Mutations in a nanobody against phosphopantetheine adenylyltransferase

Target, phosphopantetheine adenylyltransferase from Eubacteriales: METKALYAGSFDPITIGHLDLIKRASKLHKELVVGIIRNPNKSAMLLPEERKQLIEKAVAPLKNVSVDIFEGLLADYVNSHGFNVVIRGLRTTSDFDSEIQMAQMNASLFSDNVEIVFLMTDPKFSFVSSSMIKEVHDLGGDVGDLVPKCVLEYLDNKKKENKKKTGR

Starting nanobody, numbered sequentially along the chain: QWQLVESGGGLVQAGGSLRLSCTASGFVEGVLLNAWYRQTAGNEREWVAFIIIGVYTQYAKSVKGRFTISRDNAKNTVYLQMNSLKPEDTAVYYCATTWLLPDGELERHWGQGTPVTVSS

Structure prediction before any mutation:
Amino acid sequence: METKALYAGSFDPITIGHLDLIKRASKLHKELVVGIIRNPNKSAMLLPEERKQLIEKAVAPLKNVSVDIFEGLLADYVNSHGFNVVIRGLRTTSDFDSEIQMAQMNASLFSDNVEIVFLMTDPKFSFVSSSMIKEVHDLGGDVGDLVPKCVLEYLDNKKKENKKKTGR
Amino acid sequence: QWQLVESGGGLVQAGGSLRLSCTASGFVEGVLLNAWYRQTAGNEREWVAFIIIGVYTQYAKSVKGRFTISRDNAKNTVYLQMNSLKPEDTAVYYCATTWLLPDGELERHWGQGTPVTVSS
């Protein structure tokens, strides 16, 4: 199947759940773009450019995966960049209800040749979200099993820099 | 309004065991993460263990293999089973609970703490 697929999200930061889904989606499509949504109205831990660099490192072995940053309406980005497939991940039953509502809204704005495809999250990653990663890391826990190695290294270095600035 | 109440602390000899409990009073739906911390005099509070959605567990290196965190959802209770206790484990132990608010923010609550003393 020769399709161009988009997997969009904030990825602040990218998790092993995201990476697993990217790997599986990359096997189903000729081209996969990981789209970082720039949202100026939300507080974020990492700058969009930092997220792009980390995702590129994490997906480097995947030859058909690229990373892009976009802002504005998802449908505008999708329609103007030749995507045929928009991928959404599903973790829980409650995710499904909200994702269906959002999919129906977006479907009315997509070009006729665009399909929304849902991929089920591997159950062993169902608890992993960027918000949970931030909380575990803030609590002093080890997120090494929950994020790509490059993300762990980035977070650990950021923590050392903050301690040096506040002293002791 | 609901509260976290720790129990099960006390005095124990080195090599002994204790089981700490942290029970939520009131309505506790949507809990994502439970954690145990400990604090010795003059030091910052340090994390000991966490459990996410009652399934995924992780431990601080100093306690791995000796401590086990678990959750009983029916009782709204989180446990910390502490085996092979060392004098270095002497601390006030705190439980914390985090849940996801409807607006996507996380909220963390702390218990009052339960003291544990391990004698040599």
């Amino acid at each position: 199947m020769e399709t161009k697929a988009l997997y969009a999200g904030s990825f602040d930061p990218i998790t092993i759940g995201h990476l697993d889904l990217i790997k599986r989606a990359s096997k189903l499509h000729k081209e996969l773009v990981v789209g970082i949504i720039r949202n100026p109205n939300k507080s974020a831990m990492l700058l969009p450019e930092e997220r792009k660099q980390l995702i590129e490192k994490a997906v480097a072995p995947l030859k058909n995966v690229s990373v892009d940053i976009f802002e504005g309406l998802l449908a505008d980005y999708v329609n103007s960049h030749g995507f045929n497939v928009v991928i959404r991940g599903l973790r829980t039953t409650s995710d499904f209800d909200s994702e269906i509502q959002m999919a129906q809204m977006n479907a009315s704005l997509f070009s006729d040749n665009v399909e929304i495809v849902f991929l089920m999250t591997d159950p062993k990653f169902s608890f992993v979200s960027s918000s949970m990663i931030k909380e575990v890391h803030d609590l002093g826990g080890d997120v090494g099993d929950l994020v790509p190695k490059c993300v762990l290294e980035y977070l650990d270095n950021k923590k050392k820099e903050n301690k040096k600035k506040t002293g002791r | 309004q609901w509260q976290l109440v720790e129990s099960g602390g006390g005095l124990v000899q080195a090599g002994g065991s204790l089981r700490l409990s942290c029970t939520a009073s009131g309505f506790v739906e949507g809990v994502l993460l439970n954690a145990w911390y400990r604090q010795t005099a003059g030091n910052e509070r340090e994390w000991v263990a966490f459990i996410i959605i009652g399934v995924y567990t992780q431990y601080a290196k100093s306690v791995k293999g000796r401590f086990t965190i678990s959750r009983d959802n029916a009782k709204n209770t989180v446990y910390l089973q502490m085996n092979s206790l060392k004098p270095e484990d002497t601390a006030v132990y705190y439980c914390a609970t985090t849940w996801l608010l409807p607006d996507g923010e996380l909220e963390r609550h702390w218990g009052q703490g339960t003291p544990v003393t391990v004698s040599s």

All structures and binding outcomes here were computed, not measured.

Round 1 set the binder's CDR3 mutation R108->N against the starting design, the first baseline, and gave a predicted regression. A long, positively charged side chain became a short, neutral amide. Neither version could be placed reliably on the target, so no contact explained the decline. R108 stayed.

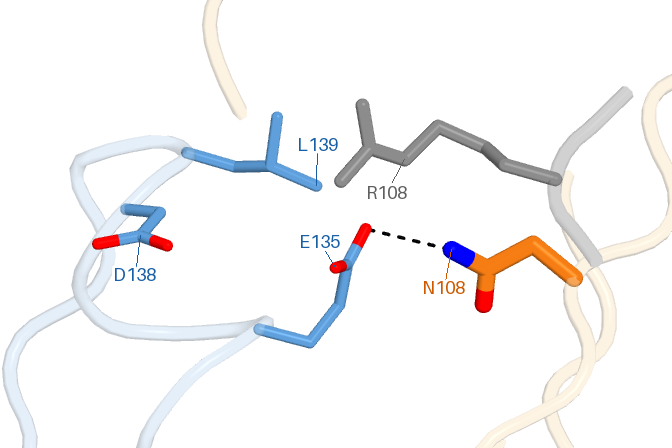
R108->N near target E135, D138 and L139, with the old side chain in gray, the new one in orange and target residues in blue. In every panel, a dashed line is a polar contact in that particular model; some don't hold up in repeat predictions, and the text doesn't count them.

In round 2, the predicted affinity of the Q58->H variant came out behind the baseline. This CDR2 mutation exchanged a flexible amide for an imidazole ring, but the binding geometry remained uncertain and offered no reason for the result. Q58 was kept.

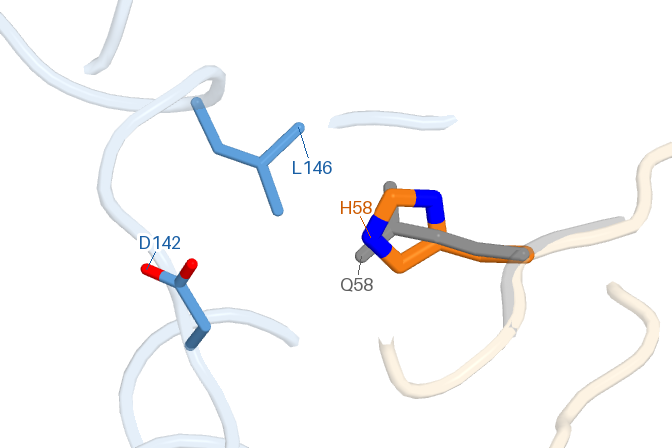
Q58->H near target D142 and L146, with the old binder laid onto the new pose.

The round 3 variant, I52->D in CDR2, looked like a worse binder than the baseline in the model. Trading a hydrocarbon side chain for a carboxylate may have made the position costlier to bury, though without a dependable complex this was only a guess. The mutation was dropped.

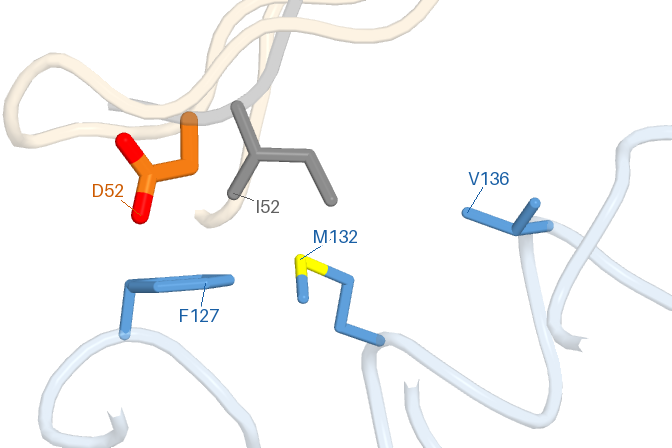
I52->D with target F127, M132 and V136.

Round 4 tried Q58->L, and the computed consequence for complex formation was a loss. Leucine removed the side chain's ability to form hydrogen bonds, but again neither version settled on the target clearly enough to identify a partner. The starting design remained the baseline.

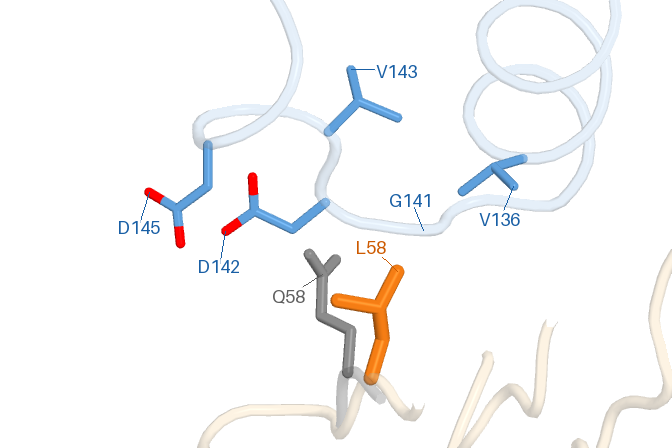
Q58->L with target V136, G141, D142, V143 and D145.

Round 5 logged I53->E, in CDR2, as likely to bind more tightly than the baseline. The nanobody now took up a well-defined position in the prediction, with E53 resting against target F127. Glutamate's methylene groups can lie against an aromatic ring while its charged tip stays in water, which may have suited a partly exposed spot. E53 was carried forward.

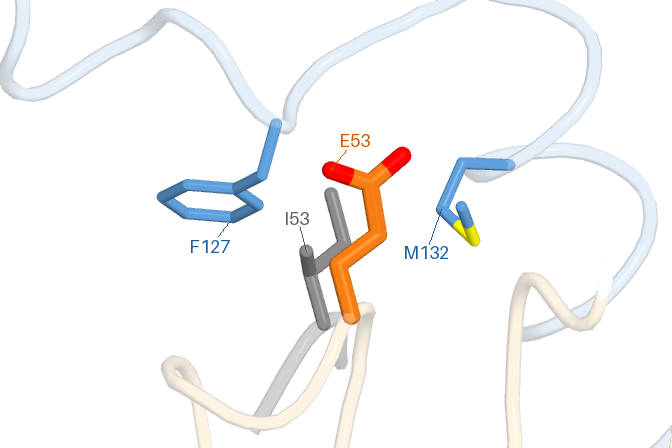
I53->E beside target F127 and M132.

In round 6, I52->V was expected to improve binding by a large margin. Valine, one carbon smaller, touched the same target residues as isoleucine, F127 and M132. The differences lay elsewhere: binder L32 gained contact with target S131, binder F50 packed against target L139, and framework residue W47 formed a hydrogen bond to the L139 backbone, while binder Y37 lost its contact with L139. Trimming the side chain plausibly let the whole binding face seat better. V52 joined the baseline.

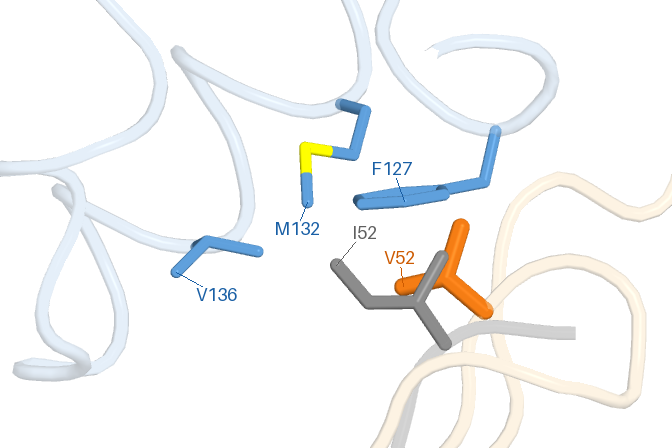
I52->V among target F127, M132 and V136.

The entry for round 7, Q58->R, was a large predicted regression from the baseline. Glutamine had packed against target D142 and hydrogen-bonded to its backbone. Arginine kept the backbone bond and formed salt bridges with target D142 and D145. However, binder W47 and F50 lost their hold on target L139, which was contacted by binder Y37 and R108 instead. The longer side chain seemed to gain its charge pairs at the expense of more valuable packing. Q58 was retained.

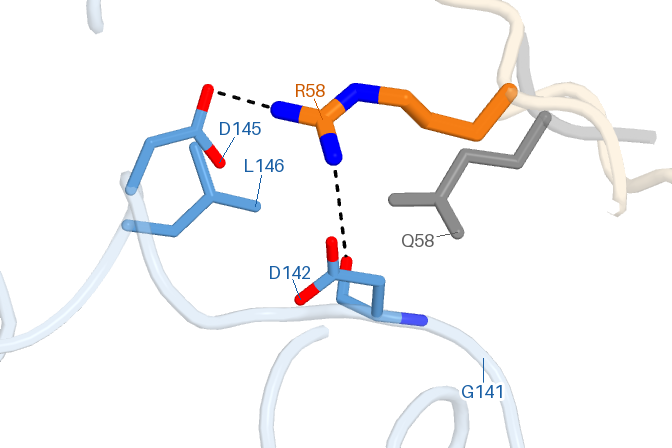
Q58->R with target G141, D142, D145 and L146.

In round 8, the modelled affinity of the N34->E variant came out ahead of the baseline. Neither asparagine nor glutamate at this CDR1 position made a lasting contact with the target, but the neighboring binder residue L33 began to pack against target L139. The benefit was probably indirect, perhaps through a small adjustment of the loop. E34 was carried forward alongside V52 and E53.

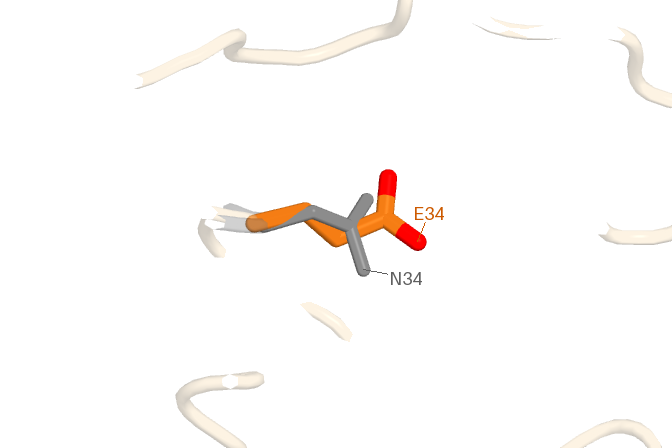
N34->E, with no target residue close enough to be drawn.

The round 9 variant, L106->V in CDR3, looked neither better nor worse than the baseline in the prediction. Leucine had lain against target E135, which the shorter valine only grazed. Binder L32 and Y56 also lost contact with target M132, and binder R108 lost its salt bridge to target D138. The contacts did not explain why these losses were tolerated. L106 stayed.

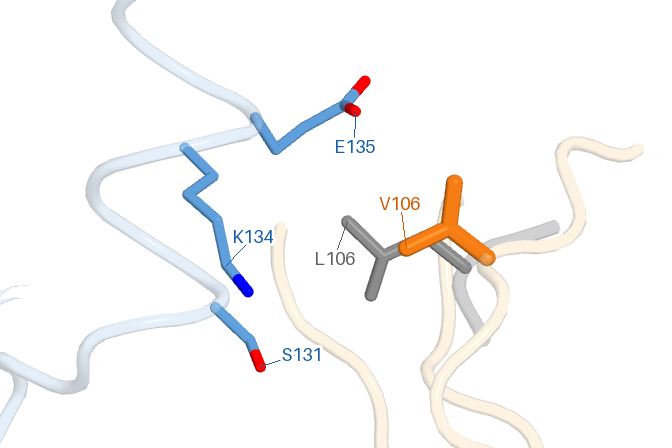
L106->V near target S131, K134 and E135.

Round 10 tried V52->L, and its predicted effect on complex formation was a large loss. Valine had sat against target F127 and M132, whereas with leucine the nanobody no longer had a reliable placement. Leucine is also hydrophobic, but it is larger and branches farther from the backbone. Together with the isoleucine and aspartate results, this suggested a snug, nonpolar site suited to a small, beta-branched residue. V52 was kept.

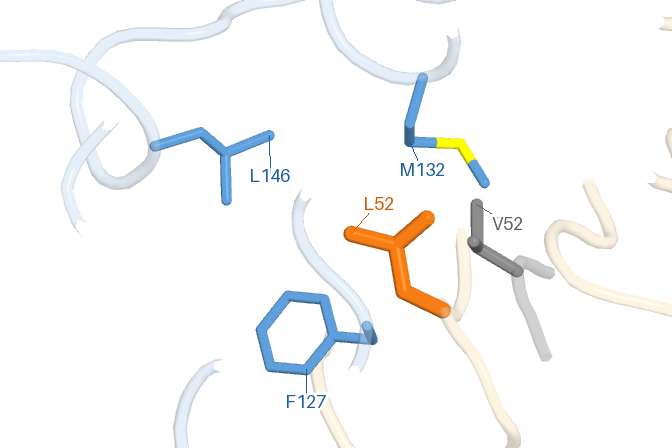
V52->L with target F127, M132 and L146.

Round 11 logged E53->D as likely on par with the baseline in computed binding. Aspartate leaned on target F127 as glutamate had, so the position appeared to accept an acidic side chain of either length. The baseline kept E53.

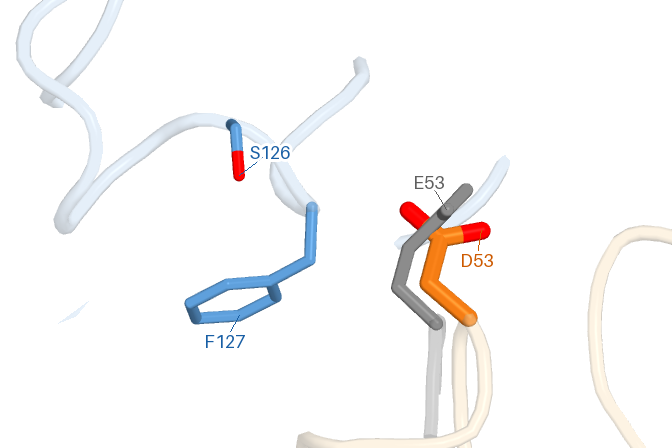
E53->D beside target S126 and F127.

In round 12, the CDR3 mutation D103->Y was expected to leave binding about as it was. Aspartate had only brushed target K42. Tyrosine packed against target N41, and its backbone formed a hydrogen bond with that of target S43. These contacts with a target loop may have only repaid the cost of displacing water and restricting motion. The mutation was not adopted.

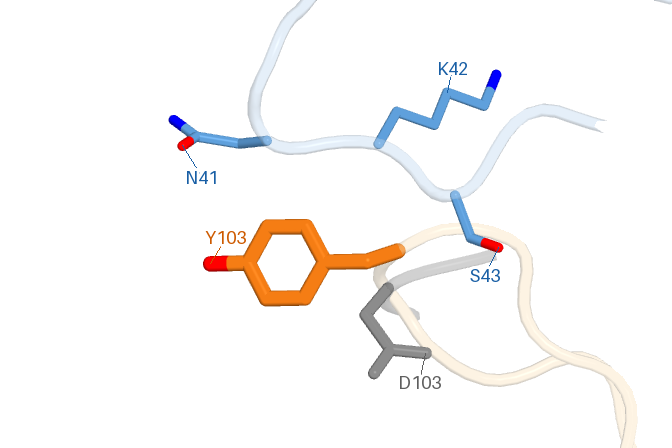
D103->Y with target N41, K42 and S43.

The entry for round 13, E105->D in CDR3, showed essentially no predicted change from the baseline. Glutamate had made only glancing contact with target S43, and the shorter aspartate had no steady partner. That touch apparently contributed little, and E105 stayed.

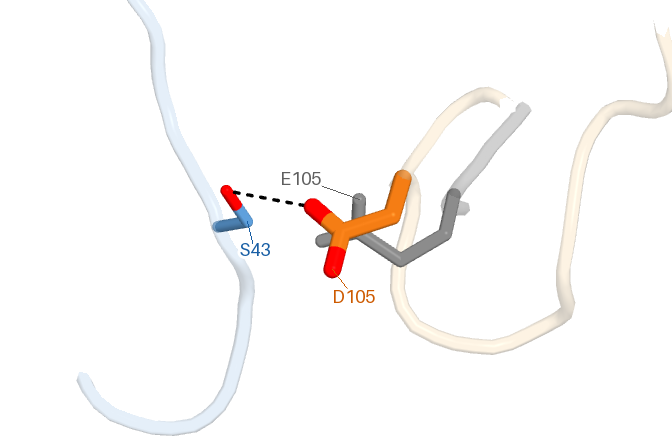
E105->D near target S43.

In round 14, the predicted affinity of the T98->Y variant came out far behind the baseline. This CDR3 threonine had both packed against target E135 and hydrogen-bonded to it. With tyrosine, the complex could no longer be modelled with confidence. Tyrosine also carries a hydroxyl, but at the far end of a bulky ring that probably did not fit. T98 was retained.

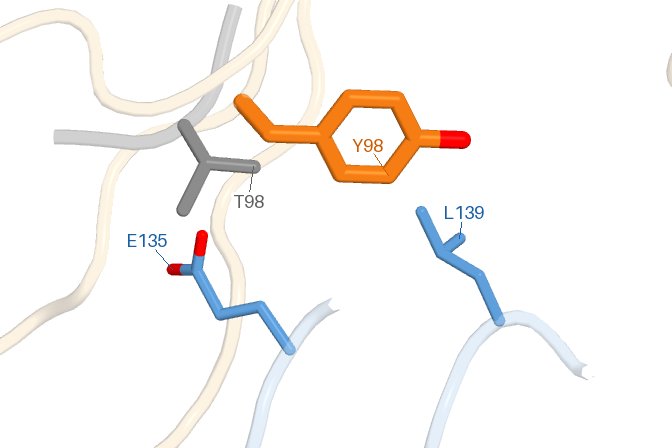
T98->Y with target E135 and L139.

The round 15 variant, L32->D in CDR1, looked like a much worse binder than the baseline in the model. Leucine had covered target S131 and M132, and aspartate left the nanobody without a clear docking position. Losing nonpolar contact with the methionine was a likely cause, possibly compounded by a negative charge near target E135. L32 was kept.

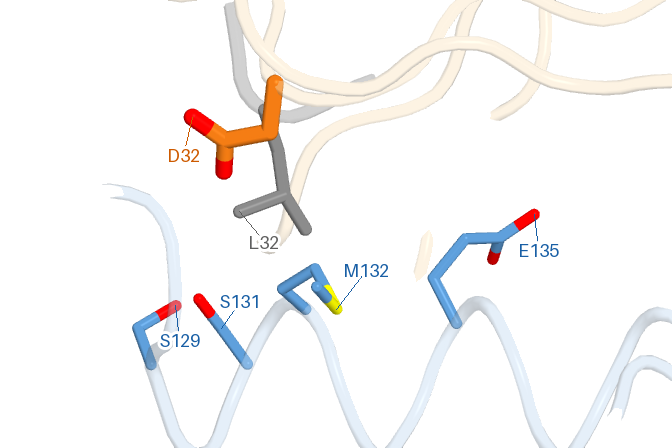
L32->D among target S129, S131, M132 and E135.

In round 16, T98->N was expected to weaken binding. Asparagine preserved both the hydrogen bond and the packing with target E135, but binder L32 lost contact with target M132 and binder R108 lost its salt bridge to target D138. Those same losses had been tolerated in round 9, so they were not a full explanation. Taken with the tyrosine result, the decline suggested that threonine's compact shape mattered as well as its hydrogen bond. The baseline was unchanged.

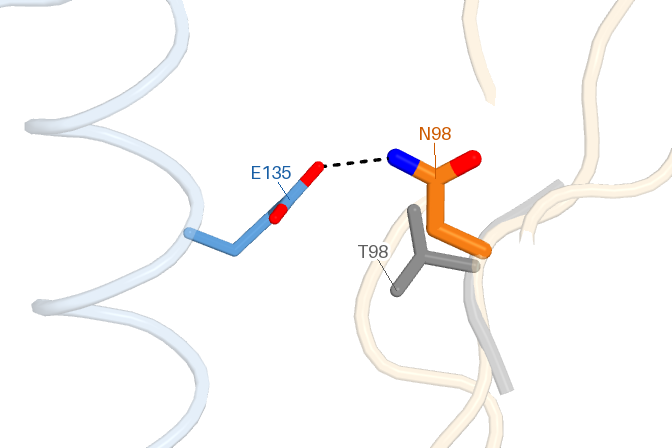
T98->N beside target E135.

The best design overall was the round 8 variant, carrying N34->E, I52->V and I53->E. It had a confidently modelled interface and was predicted to bind far better than the starting design.

Final sequence: QWQLVESGGGLVQAGGSLRLSCTASGFVEGVLLEAWYRQTAGNEREWVAFIVEGVYTQYAKSVKGRFTISRDNAKNTVYLQMNSLKPEDTAVYYCATTWLLPDGELERHWGQGTPVTVSS

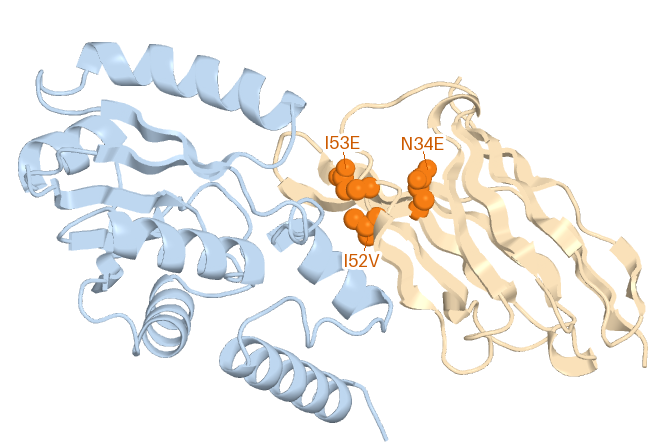
The whole final complex, with the target in pale blue, the binder in pale orange and the side chains that differ from the start as orange spheres.

The predictions favored a binder that covered the target's nonpolar surface with closely fitting side chains. Binder V52 and Y56 shared target F127 and M132, while binder L32 lay across target S131 and M132, with binder L100 also on S131. Binder L33, W47 and F50 gathered around target L139. Position 52 did best with a small, beta-branched hydrophobic residue, and position 32 with leucine rather than an acid. Either acidic residue served at position 53, and glutamate was preferred to asparagine at position 34 despite having no steady target contact.

Around that surface, the predictions favored polar residues of a particular size: a neutral glutamine at binder position 58 for the backbone of target D142, a compact threonine at 98 for target E135, and an arginine at 108 to pair with target E135 and D138. The changes tried at binder positions 103, 105 and 106 made little difference. The things to avoid were extra bulk at 52 or 98, aspartate at 32 or 52, asparagine at 98 or 108, histidine or leucine at 58, and new salt bridges that came at the cost of the packing around target L139.